# Nanobody design against the isomerase mll1393

The nanobody covers a surface made mostly of loops, with a short stretch of helix, on the uncharacterized isomerase mll1393 from *Mesorhizobium japonicum*. All structures and binding outcomes here are predictions, with no measured affinities behind them.

Target sequence: MQTRNYLLYDVFTTERLAGNPLAVVLDCKGLDTIAMQAIAREFNLSETVFVLPPDNPKHKNRIRIFTPDYEMPFAGHPTVGSAIALAELAGESGAGIFVLEENIGPVRCAVSRHDGAAFAEFDLAKLPEPLQLEADPQAIGAALGLAPHEIGFENHRVAFWSAGVPYVTIPVANLEAAGRIRLDNQAWSELAPRKSEWAFASPYVYCRETVNHESAFHVRMIVPGTPSYEDPATGSAAAAFAGAIMHFDAPTDGISQLWIEQGLEMGRPSRIRLELTVQGGKLASARIGGHAVKVADGKLFI

Starting nanobody: ELQLVESGGGLVQAGGSLTVSCAASGFTFSRYAMGWSRQAPGKERELVAGISSGGSTYYADTVKGRFTISRDNAKNTLYLQMNSLKPEDTAMYYCARGDYGRYDYPSFDYWGQGTQVTVSG

The two are predicted to dock like this:
């Protein structure tokens, strides 16, 4: 019988019992893929991270990222949470930059303290690109349980964006409208574009009105299904949303940092920082970042 | 009402071939990924093959090169052509409809009643 230590972190939050939960399993040399997948299924969180020695000794660690059902090549909140967890485990209190080896490749992470709490960020590997959307915005509103006049604000319109994973970005009038959405899976399946050959794209609902005055936007992301699932904090969607922000708000040249609040309606308040670097009116680079806090630790008897 | 009705199962000798089919109704067939799963007595259900809405295919390693999944969107019908059948292929074969897309891999949320395939010899 062997044991492995694990950490539980809540990611994209400074508060425990909020944000997007992450399990981080330590010292995973000697675990095979079948064992890792079984452990991820046991945790039954959005993702579980397995920490391994790096292949390159100049890198911090290698990590493997699993959903309960399969392994991912990369994921946003696991990267942020792992970067913070590994820095704290090493007793590092200052700013630092290190590389996590992920199946997609090396990911450069910057870890620091921000507003008195641990913060990490990484550069997007792919900038958002627009995709064709043939769905009627009025029909999209109906699939969310909203009237047509509640879809859109200012110059913002329903669009389809991807920075790797595509999302239907859906502006809604205000917090009251966002709070009333209910996804009709059948209606959505009849109009939604695909995010892949196997799956429909998810709606990413946003409005300018926010609960936290420091937030630039309030968002909700609902994965279609039986039952549907609302994600507390969705880094890949924030990355896609950067395209909508660039297109509709057209920020001026320079660096902009925007906080996006998510998960409030489902009961896990979260905040994702989106950093946009604009040059010549175009997005030159972007970063996803956030806080994470340790919630628990323990031992797996495996 | 959503329905998946399998047919074409039966008894076949090892090395033989069989086609099973699935008639679908109650949803817009062409918009969904579809698949076949199977369950042998005393074993867990396993995914055998999947086909996306755009025609891309997935096969379990145990059937690659022997089985072919296809779909006819005009007839709302899914097919599984099974060649070089082995006794280990004996199972109840279930037609499956893809879920609404929680994950980017072959995943299913509704199954039919199944059709029995028995391979002797």
């Amino acid at each position: 019988m062997q044991t492995r230590n694990y950490l539980l972190y809540d990611v994209f939050t400074t508060e425990r019992l909020a944000g997007n939960p992450l399990a981080v399993v330590l010292d995973c040399k000697g675990l095979d893929t079948i064992a890792m997948q079984a452990i991820a299924r046991e945790f039954n969180l959005s993702e579980t991270v397995f920490v391994l020695p790096p292949d390159n000794p100049k890198h911090k660690n290698r990590i493997r990222i699993f959903t309960p059902d399969y392994e991912m090549p990369f994921a946003g909140h696991p990267t942020v949470g792992s970067a913070i967890a590994l820095a704290e485990l090493a007793g590092e209190s200052g700013a630092g930059i290190f590389v996590l080896e992920e199946n997609i490749g090396p990911v450069r992470c910057a870890v620091s303290r921000h507003d008195g709490a641990a913060f990490a960020e990484f550069d997007l590997a792919k900038l958002p690109e627009p995709l064709q959307l043939e769905a009627d915005p009025q029909a999209i509103g109906a699939a969310l349980g909203l009237a047509p006049h509640e879809i859109g604000f200012e110059n913002h319109r329903v669009a389809f964006w991807s920075a790797g994973v595509p999302y239907v970005t859906i502006p809604v009038a205000n917090l009251e409208a966002a709070g009333r959405i209910r996804l009709d899976n059948q209606a959505w399946s009849e109009l939604a574009p695909r995010k892949s050959e196997w799956a429909f794209a998810s709606p990413y609902v946003y409005c300018r009105e926010t609960v936290n005055h420091e937030s630039a936007f309030h968002v909700r992301m609902i994965v279609p299904g039986t039952p549907s699932y609302e994600d507390p904090a969705t880094g890949s969607a924030a990355a896609a949303f950067a395209g909508a922000i660039m297109h509709f708000d057209a920020p001026t040249d320079g660096i902009s940092q925007l906080w996006i609040e998510q998960g409030l309606e489902m009961g896990r308040p979260s905040r994702i920082r989106l950093e946009l670097t604009v040059q010549g009116g175009k997005l030159a680079s972007a970063r996803i970042g956030g806080h994470a806090v340790k919630v628990a630790d323990g031992k797996l008897f495996i | 009402e959503l329905q998946l009705v399998e047919s074409g199962g039966g008894l076949v000798q090892a090395g033989g071939s069989l086609t099973v089919s699935c008639a679908a109704s109650g949803f817009t067939f062409s918009r969904y990924a579809m698949g076949w799963s199977r369950q042998a007595p005393g074993k867990e259900r396993e995914l055998v093959a999947g086909i996306s809405s755009g025609g891309s295919t997935y096969y379990a390693d145990t059937v690659k090169g022997r089985f072919t999944i296809s779909r006819d969107n005009a007839k709302n019908t899914l097919y599984l052509q099974m060649n070089s059948l082995k006794p280990e292929d004996t199972a109840m074969y279930y037609c499956a409809r893809g879920d609404y897309g929680r994950y980017d891999y072959p995943s299913f949320d509704y199954w039919g009643q199944g059709t029995q395939v028995t391979v002797s010899g």

Numbering is sequential along each chain, rather than by an antibody scheme. Initially, CDR1 meets target Ser189 and Glu190, CDR2 meets target Glu197 and Trp198, and CDR3 reaches across several loops. Each candidate mutates the baseline, the best nanobody so far.

## 1. Gly98→Val + Ser107→Tyr

Neither original CDR3 residue has a steady contact with the target. Swapping in this pair is predicted to leave the nanobody a far weaker binder.

Val98 only grazes target Trp198, as Tyr107 does target Thr226. Binder Tyr100 loses some packing, and binder Tyr105 loses its hydrogen bond to target Asp69. The new side chains may disturb CDR3 while offering little in return.

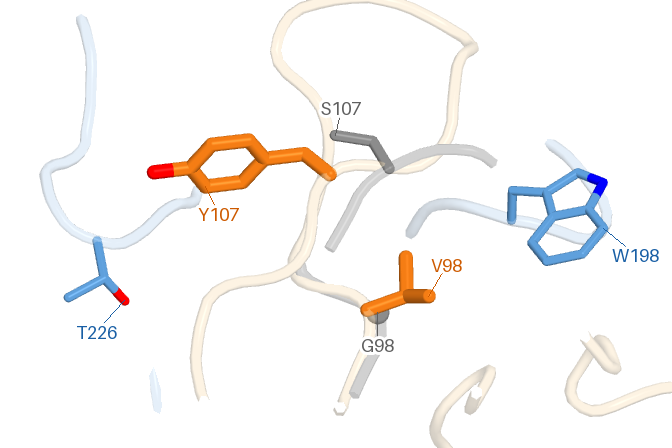
Gly98→Val + Ser107→Tyr near target Trp198 and Thr226, with old side chains gray, new ones orange and target residues blue. The close-ups each come from a single predicted structure, whose polar contacts are dashed; the text goes by what most predictions agree on, which may be fewer bonds.

## 2. Gly98→Gln + Ser107→Lys

The same two residues, both without steady partners, change again. The modeled complex suggests that this pair greatly tightens binding, and it becomes the baseline.

Lys107 lies against target Asp69 and forms a salt bridge, while Gln98 just brushes target Trp198. Binder Ser52 and Ser53 gain hydrogen bonds to target Glu197. The charge pairing is a plausible cause, though neither mutation is tested alone.

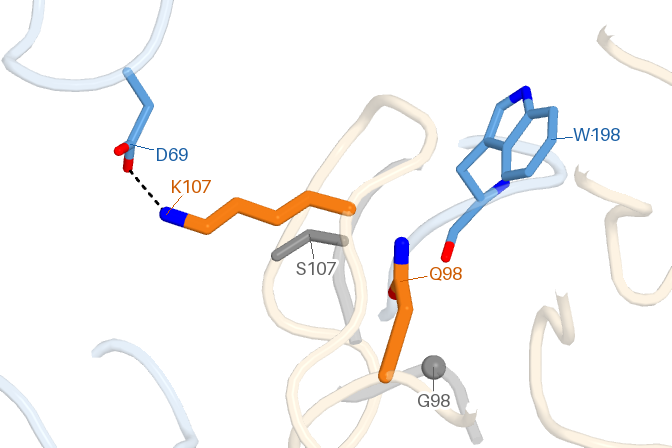
Gly98→Gln + Ser107→Lys with target Asp69 and Trp198.

## 3. Asp99→His + Tyr100→Gln

In CDR3, Asp99 rests on target Gly225 and Thr226, hydrogen-bonding to the latter's backbone and side chain. Tyr100 touches target Asn185. Here the mutations sharply lower predicted binding.

His99 makes only a glancing contact with target Trp198. Gln100 hydrogen-bonds to target Ser189 and the backbone of target Phe200, and the nanobody shifts position. These bonds probably cannot replace the lost hold on target Thr226 and the aromatic packing.

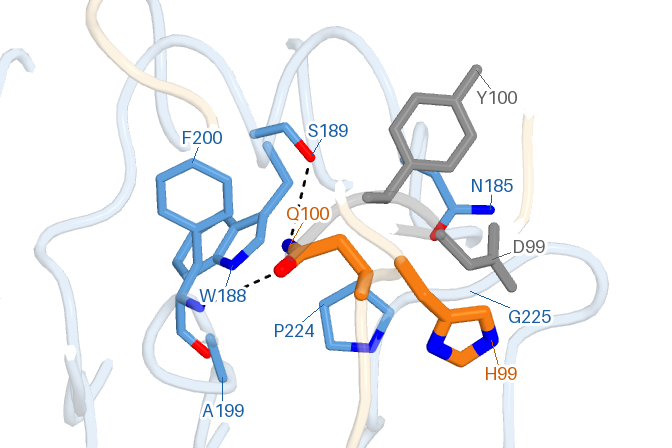
Asp99→His + Tyr100→Gln among target residues including Asn185, Ser189, Phe200, Pro224 and Gly225.

## 4. Tyr58→Trp + Gln98→Asp

Tyr58 in CDR2 and Gln98 in CDR3 both skim target Trp198. Swapping in these mutations is expected to leave the nanobody about as good a binder, so the baseline stays.

Both replacements remain at the fringe of that tryptophan. CDR3 gains contacts while CDR1 loses some, and the two effects may cancel.

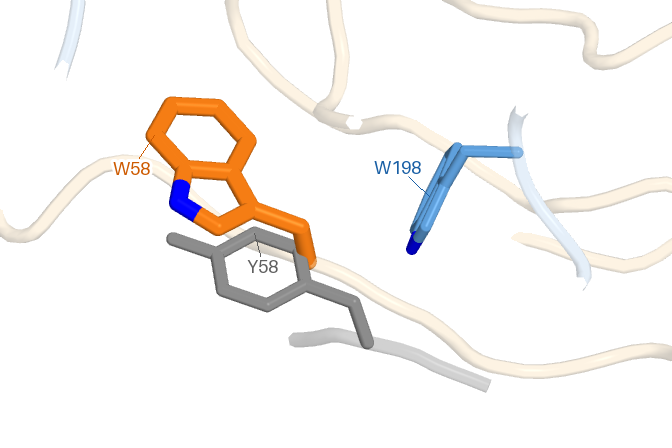
Tyr58→Trp beside target Trp198.

## 5. Thr28→Lys + Gly35→Ala + Gln98→Asp

In CDR1, Thr28 hydrogen-bonds to target Glu190 and Gly35 has no steady partner; Gln98 grazes target Trp198. The model suggests that these mutations leave binding essentially unchanged, and none is kept.

Lys28 rests against target Glu190 without a hydrogen bond or salt bridge, so nearby opposite charges do not guarantee a pairing. Ala35 finds no partner, and Asp98 lightly touches target Arg194 and Trp198.

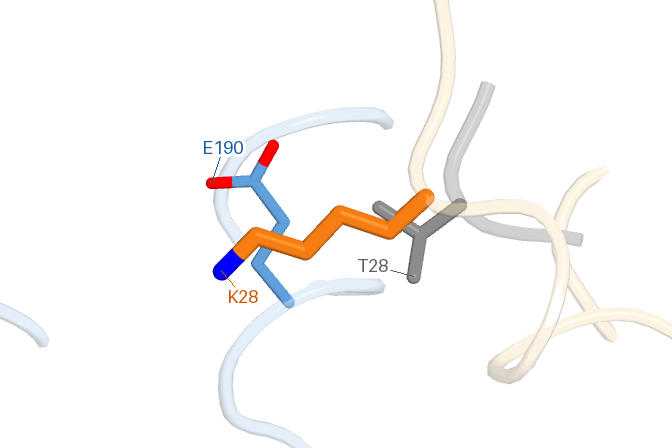
Thr28→Lys beside target Glu190.

## 6. Gly50→Ala + Gln98→Asp

Gly50 in CDR2, like Gln98, scarcely reaches target Trp198. Here the pair raises predicted binding, and both mutations enter the baseline.

Ala50 now sits against target Trp198, Asp98 stays peripheral, and binder Arg102 gains contact with target Pro224. A methyl group filling space beside the ring could explain the gain, especially as earlier Asp98 combinations were neutral, but Ala50 is not isolated.

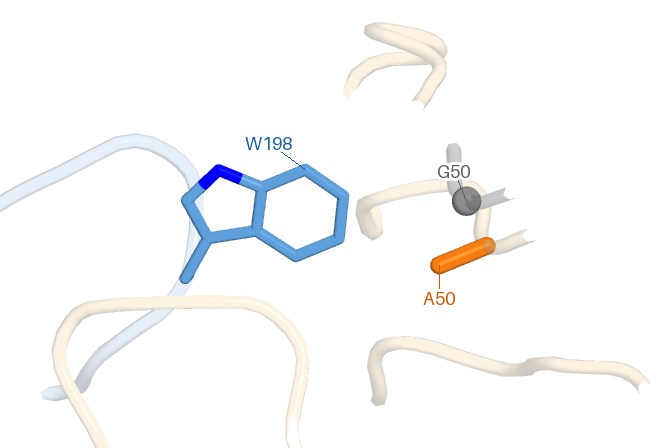
Gly50→Ala beside target Trp198.

## 7. Thr28→Lys + Ala50→Ser

Thr28 hydrogen-bonds to target Glu190, and Ala50 presses against target Trp198. Swapping in lysine and serine is predicted to leave a slightly weaker binder.

Both still touch their partners, but the hydrogen bond at position 28 disappears. That loss, or a polar hydroxyl beside the ring, may account for the small cost, although candidate 5 tolerates Lys28.

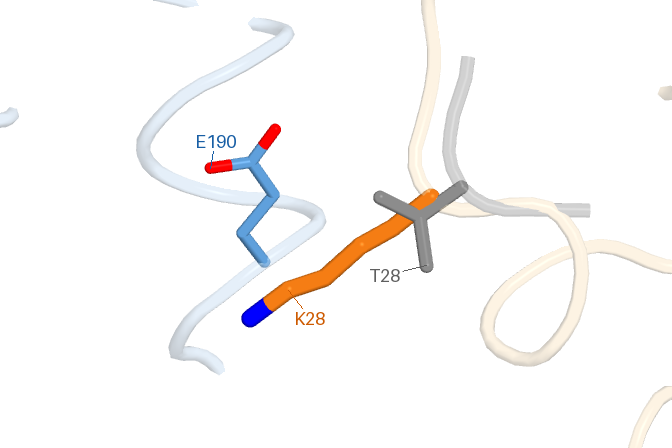
Thr28→Lys with target Glu190.

## 8. Pro106→Ala

Pro106 in CDR3 lies against target Trp198. The modeled complex suggests that alanine makes no appreciable difference to binding, and proline stays.

Ala106 keeps that contact, though binder Tyr32 loses its packing against target Ser189. A small nonpolar side chain seems sufficient, without proline's rigid ring.

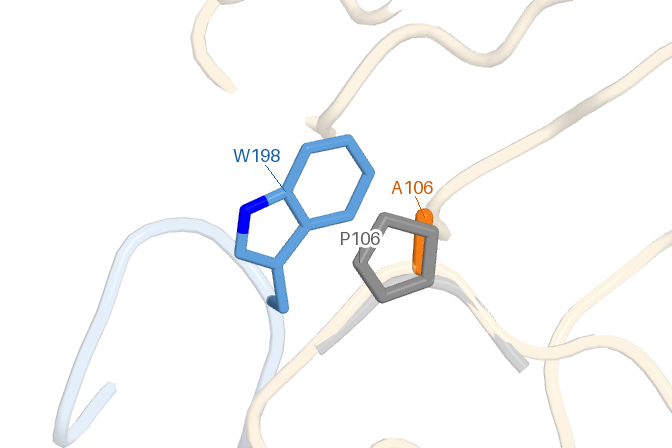
Pro106→Ala beside target Trp198.

## 9. Ser30→Asn + Asp99→Asn

Ser30 in CDR1 has no lasting target contact, while Asp99 touches target Gly225 and hydrogen-bonds to target Thr226. Here the mutations slightly raise computed binding, and both are carried forward.

Asn99 preserves those hydrogen bonds, binder Tyr100 gains contact with target Gly225, and Asn30 remains unengaged. Position 99 appears to need hydrogen bonding more than negative charge.

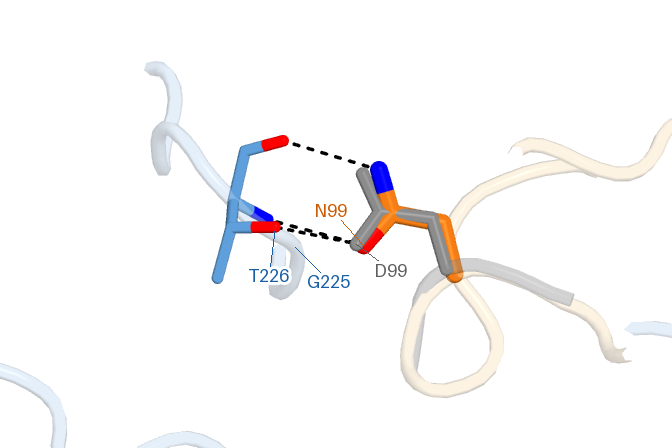
Asp99→Asn with target Gly225 and Thr226.

## 10. Arg102→Val

Arg102 in CDR3 leans on target Pro224 and hydrogen-bonds to the backbone of target Pro227. Swapping in valine is expected to make the nanobody a weaker binder.

Val102 contacts target Val223 and Pro224 but cannot supply the hydrogen bond, and binder Asp104 loses its packing against target Lys195. Arginine's reach and polar tip probably matter more than added hydrophobic contact.

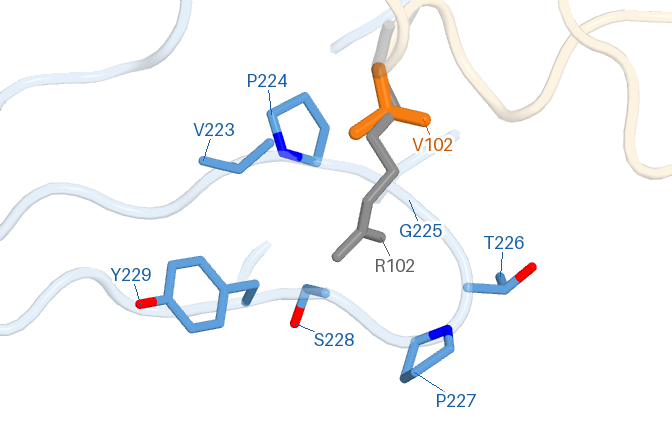
Arg102→Val along the target segment from Val223 to Tyr229.

## 11. Ser52→Ile

Ser52 in CDR2 nestles against target Glu197 and Trp198. The model suggests that isoleucine loosens binding relative to the baseline.

Ile52 touches the same residues, but binder Ser53 and Ser56 lose hydrogen bonds to target Arg194 and Glu197, respectively. The branched side chain likely crowds this polar network, and new hydrogen bonds from binder Tyr58 do not seem to compensate.

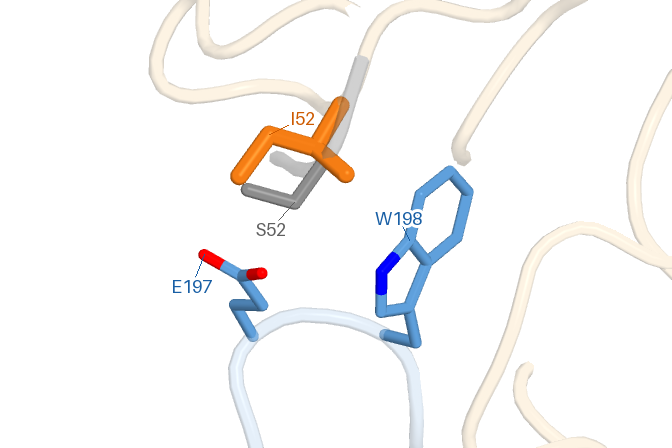
Ser52→Ile with target Glu197 and Trp198.

## 12. Phe27→Tyr + Asn30→Ser + Ala50→Gly

Phe27 and Asn30 in CDR1 lack steady target contacts, whereas Ala50 meets target Trp198. Here the mutations keep predicted binding roughly steady, and the baseline stands.

Tyr27 and Ser30 are likewise unengaged, and Gly50 hardly reaches the tryptophan. The contacts do not explain why losing the methyl group has no apparent cost.

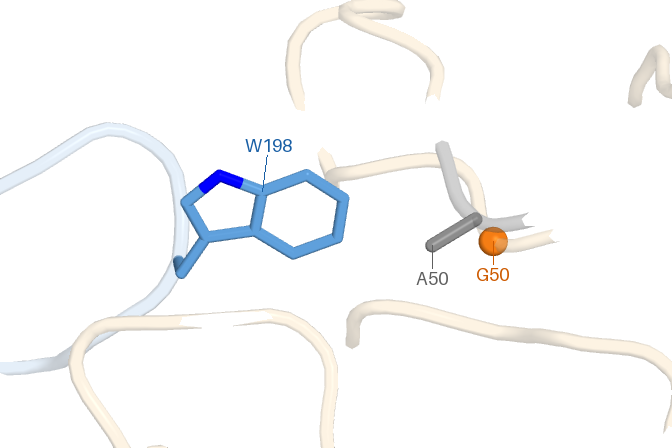
Ala50→Gly beside target Trp198.

## 13. Asn30→Ser + Ala50→Gly + Asn99→Ser

Asn30 has no steady partner, Ala50 meets target Trp198, and Asn99 holds target Gly225 and Thr226. Swapping in these smaller residues is predicted to leave a weaker binder.

Ser30 stays unengaged and Gly50 only skims the tryptophan. Ser99 keeps just the backbone hydrogen bond to target Thr226, and both it and binder Tyr100 lack packing against target Gly225. Because neutral candidate 12 shares the other two mutations, the shorter side chain at 99 is the likeliest cause.

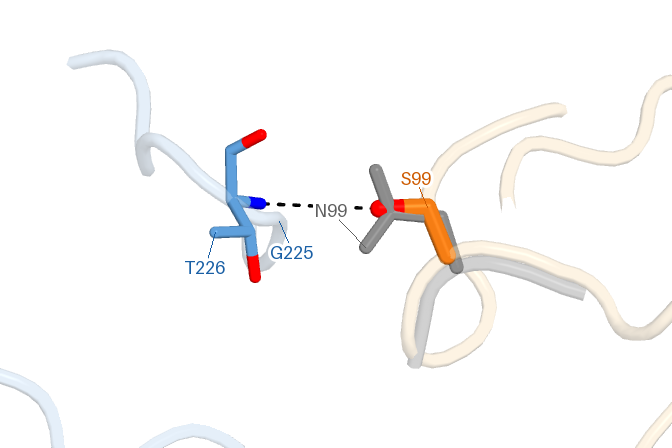
Asn99→Ser with target Gly225 and Thr226.

## 14. Ala50→Gly + Lys107→Arg

Ala50 contacts target Trp198, and Lys107 forms a salt bridge with target Asp69. The modeled complex suggests that this pair leaves binding much the same, so the baseline is retained.

Arg107 keeps the salt bridge with less packing, while Gly50 again grazes the ring. Either positive side chain appears to serve.

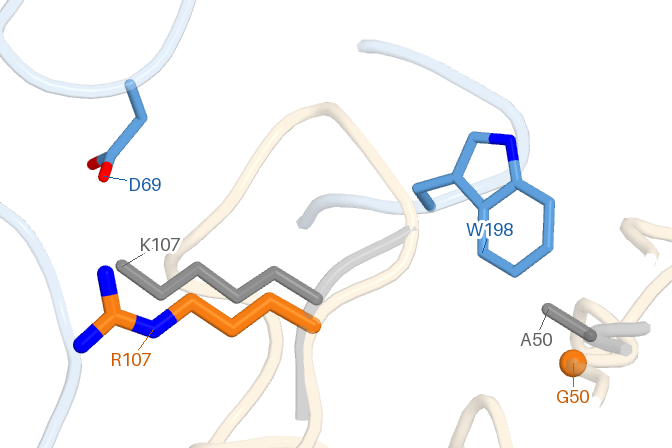
Ala50→Gly + Lys107→Arg with target Asp69 and Trp198.

## The resulting design

Candidate 9 is the overall best, with a confidently modeled interface and far stronger predicted binding than the start. It carries Ser30→Asn + Gly50→Ala + Gly98→Asp + Asp99→Asn + Ser107→Lys.

Final nanobody: ELQLVESGGGLVQAGGSLTVSCAASGFTFNRYAMGWSRQAPGKERELVAAISSGGSTYYADTVKGRFTISRDNAKNTLYLQMNSLKPEDTAMYYCARDNYGRYDYPKFDYWGQGTQVTVSG

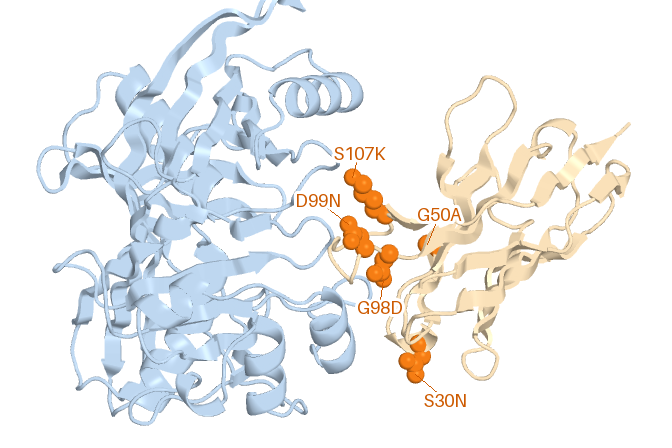
The final complex, with the target pale blue, the binder pale orange and side chains that differ from the start as orange spheres.

## What this target wants

In CDR3, the predictions favor lysine or arginine at 107 to pair with target Asp69, asparagine or aspartate at 99 to hydrogen-bond with target Thr226, and arginine at 102 to reach the backbone of target Pro227. Binder Tyr100 also looks worth keeping, though it is never changed alone.

Around target Trp198, they favor small side chains: serine at 52, proline or alanine at 106, and tentatively alanine at 50, where some combinations tolerate glycine. Binder Thr28, Arg31 and Tyr32 hold the target helix through hydrogen bonds, although the latter two are untested.

The models argue against hydrophobic replacements like Ile52 and Val102, shortening position 99 to serine, and the pairs Val98 with Tyr107 and His99 with Gln100. On this surface, new packing seldom seems to repay lost hydrogen bonds.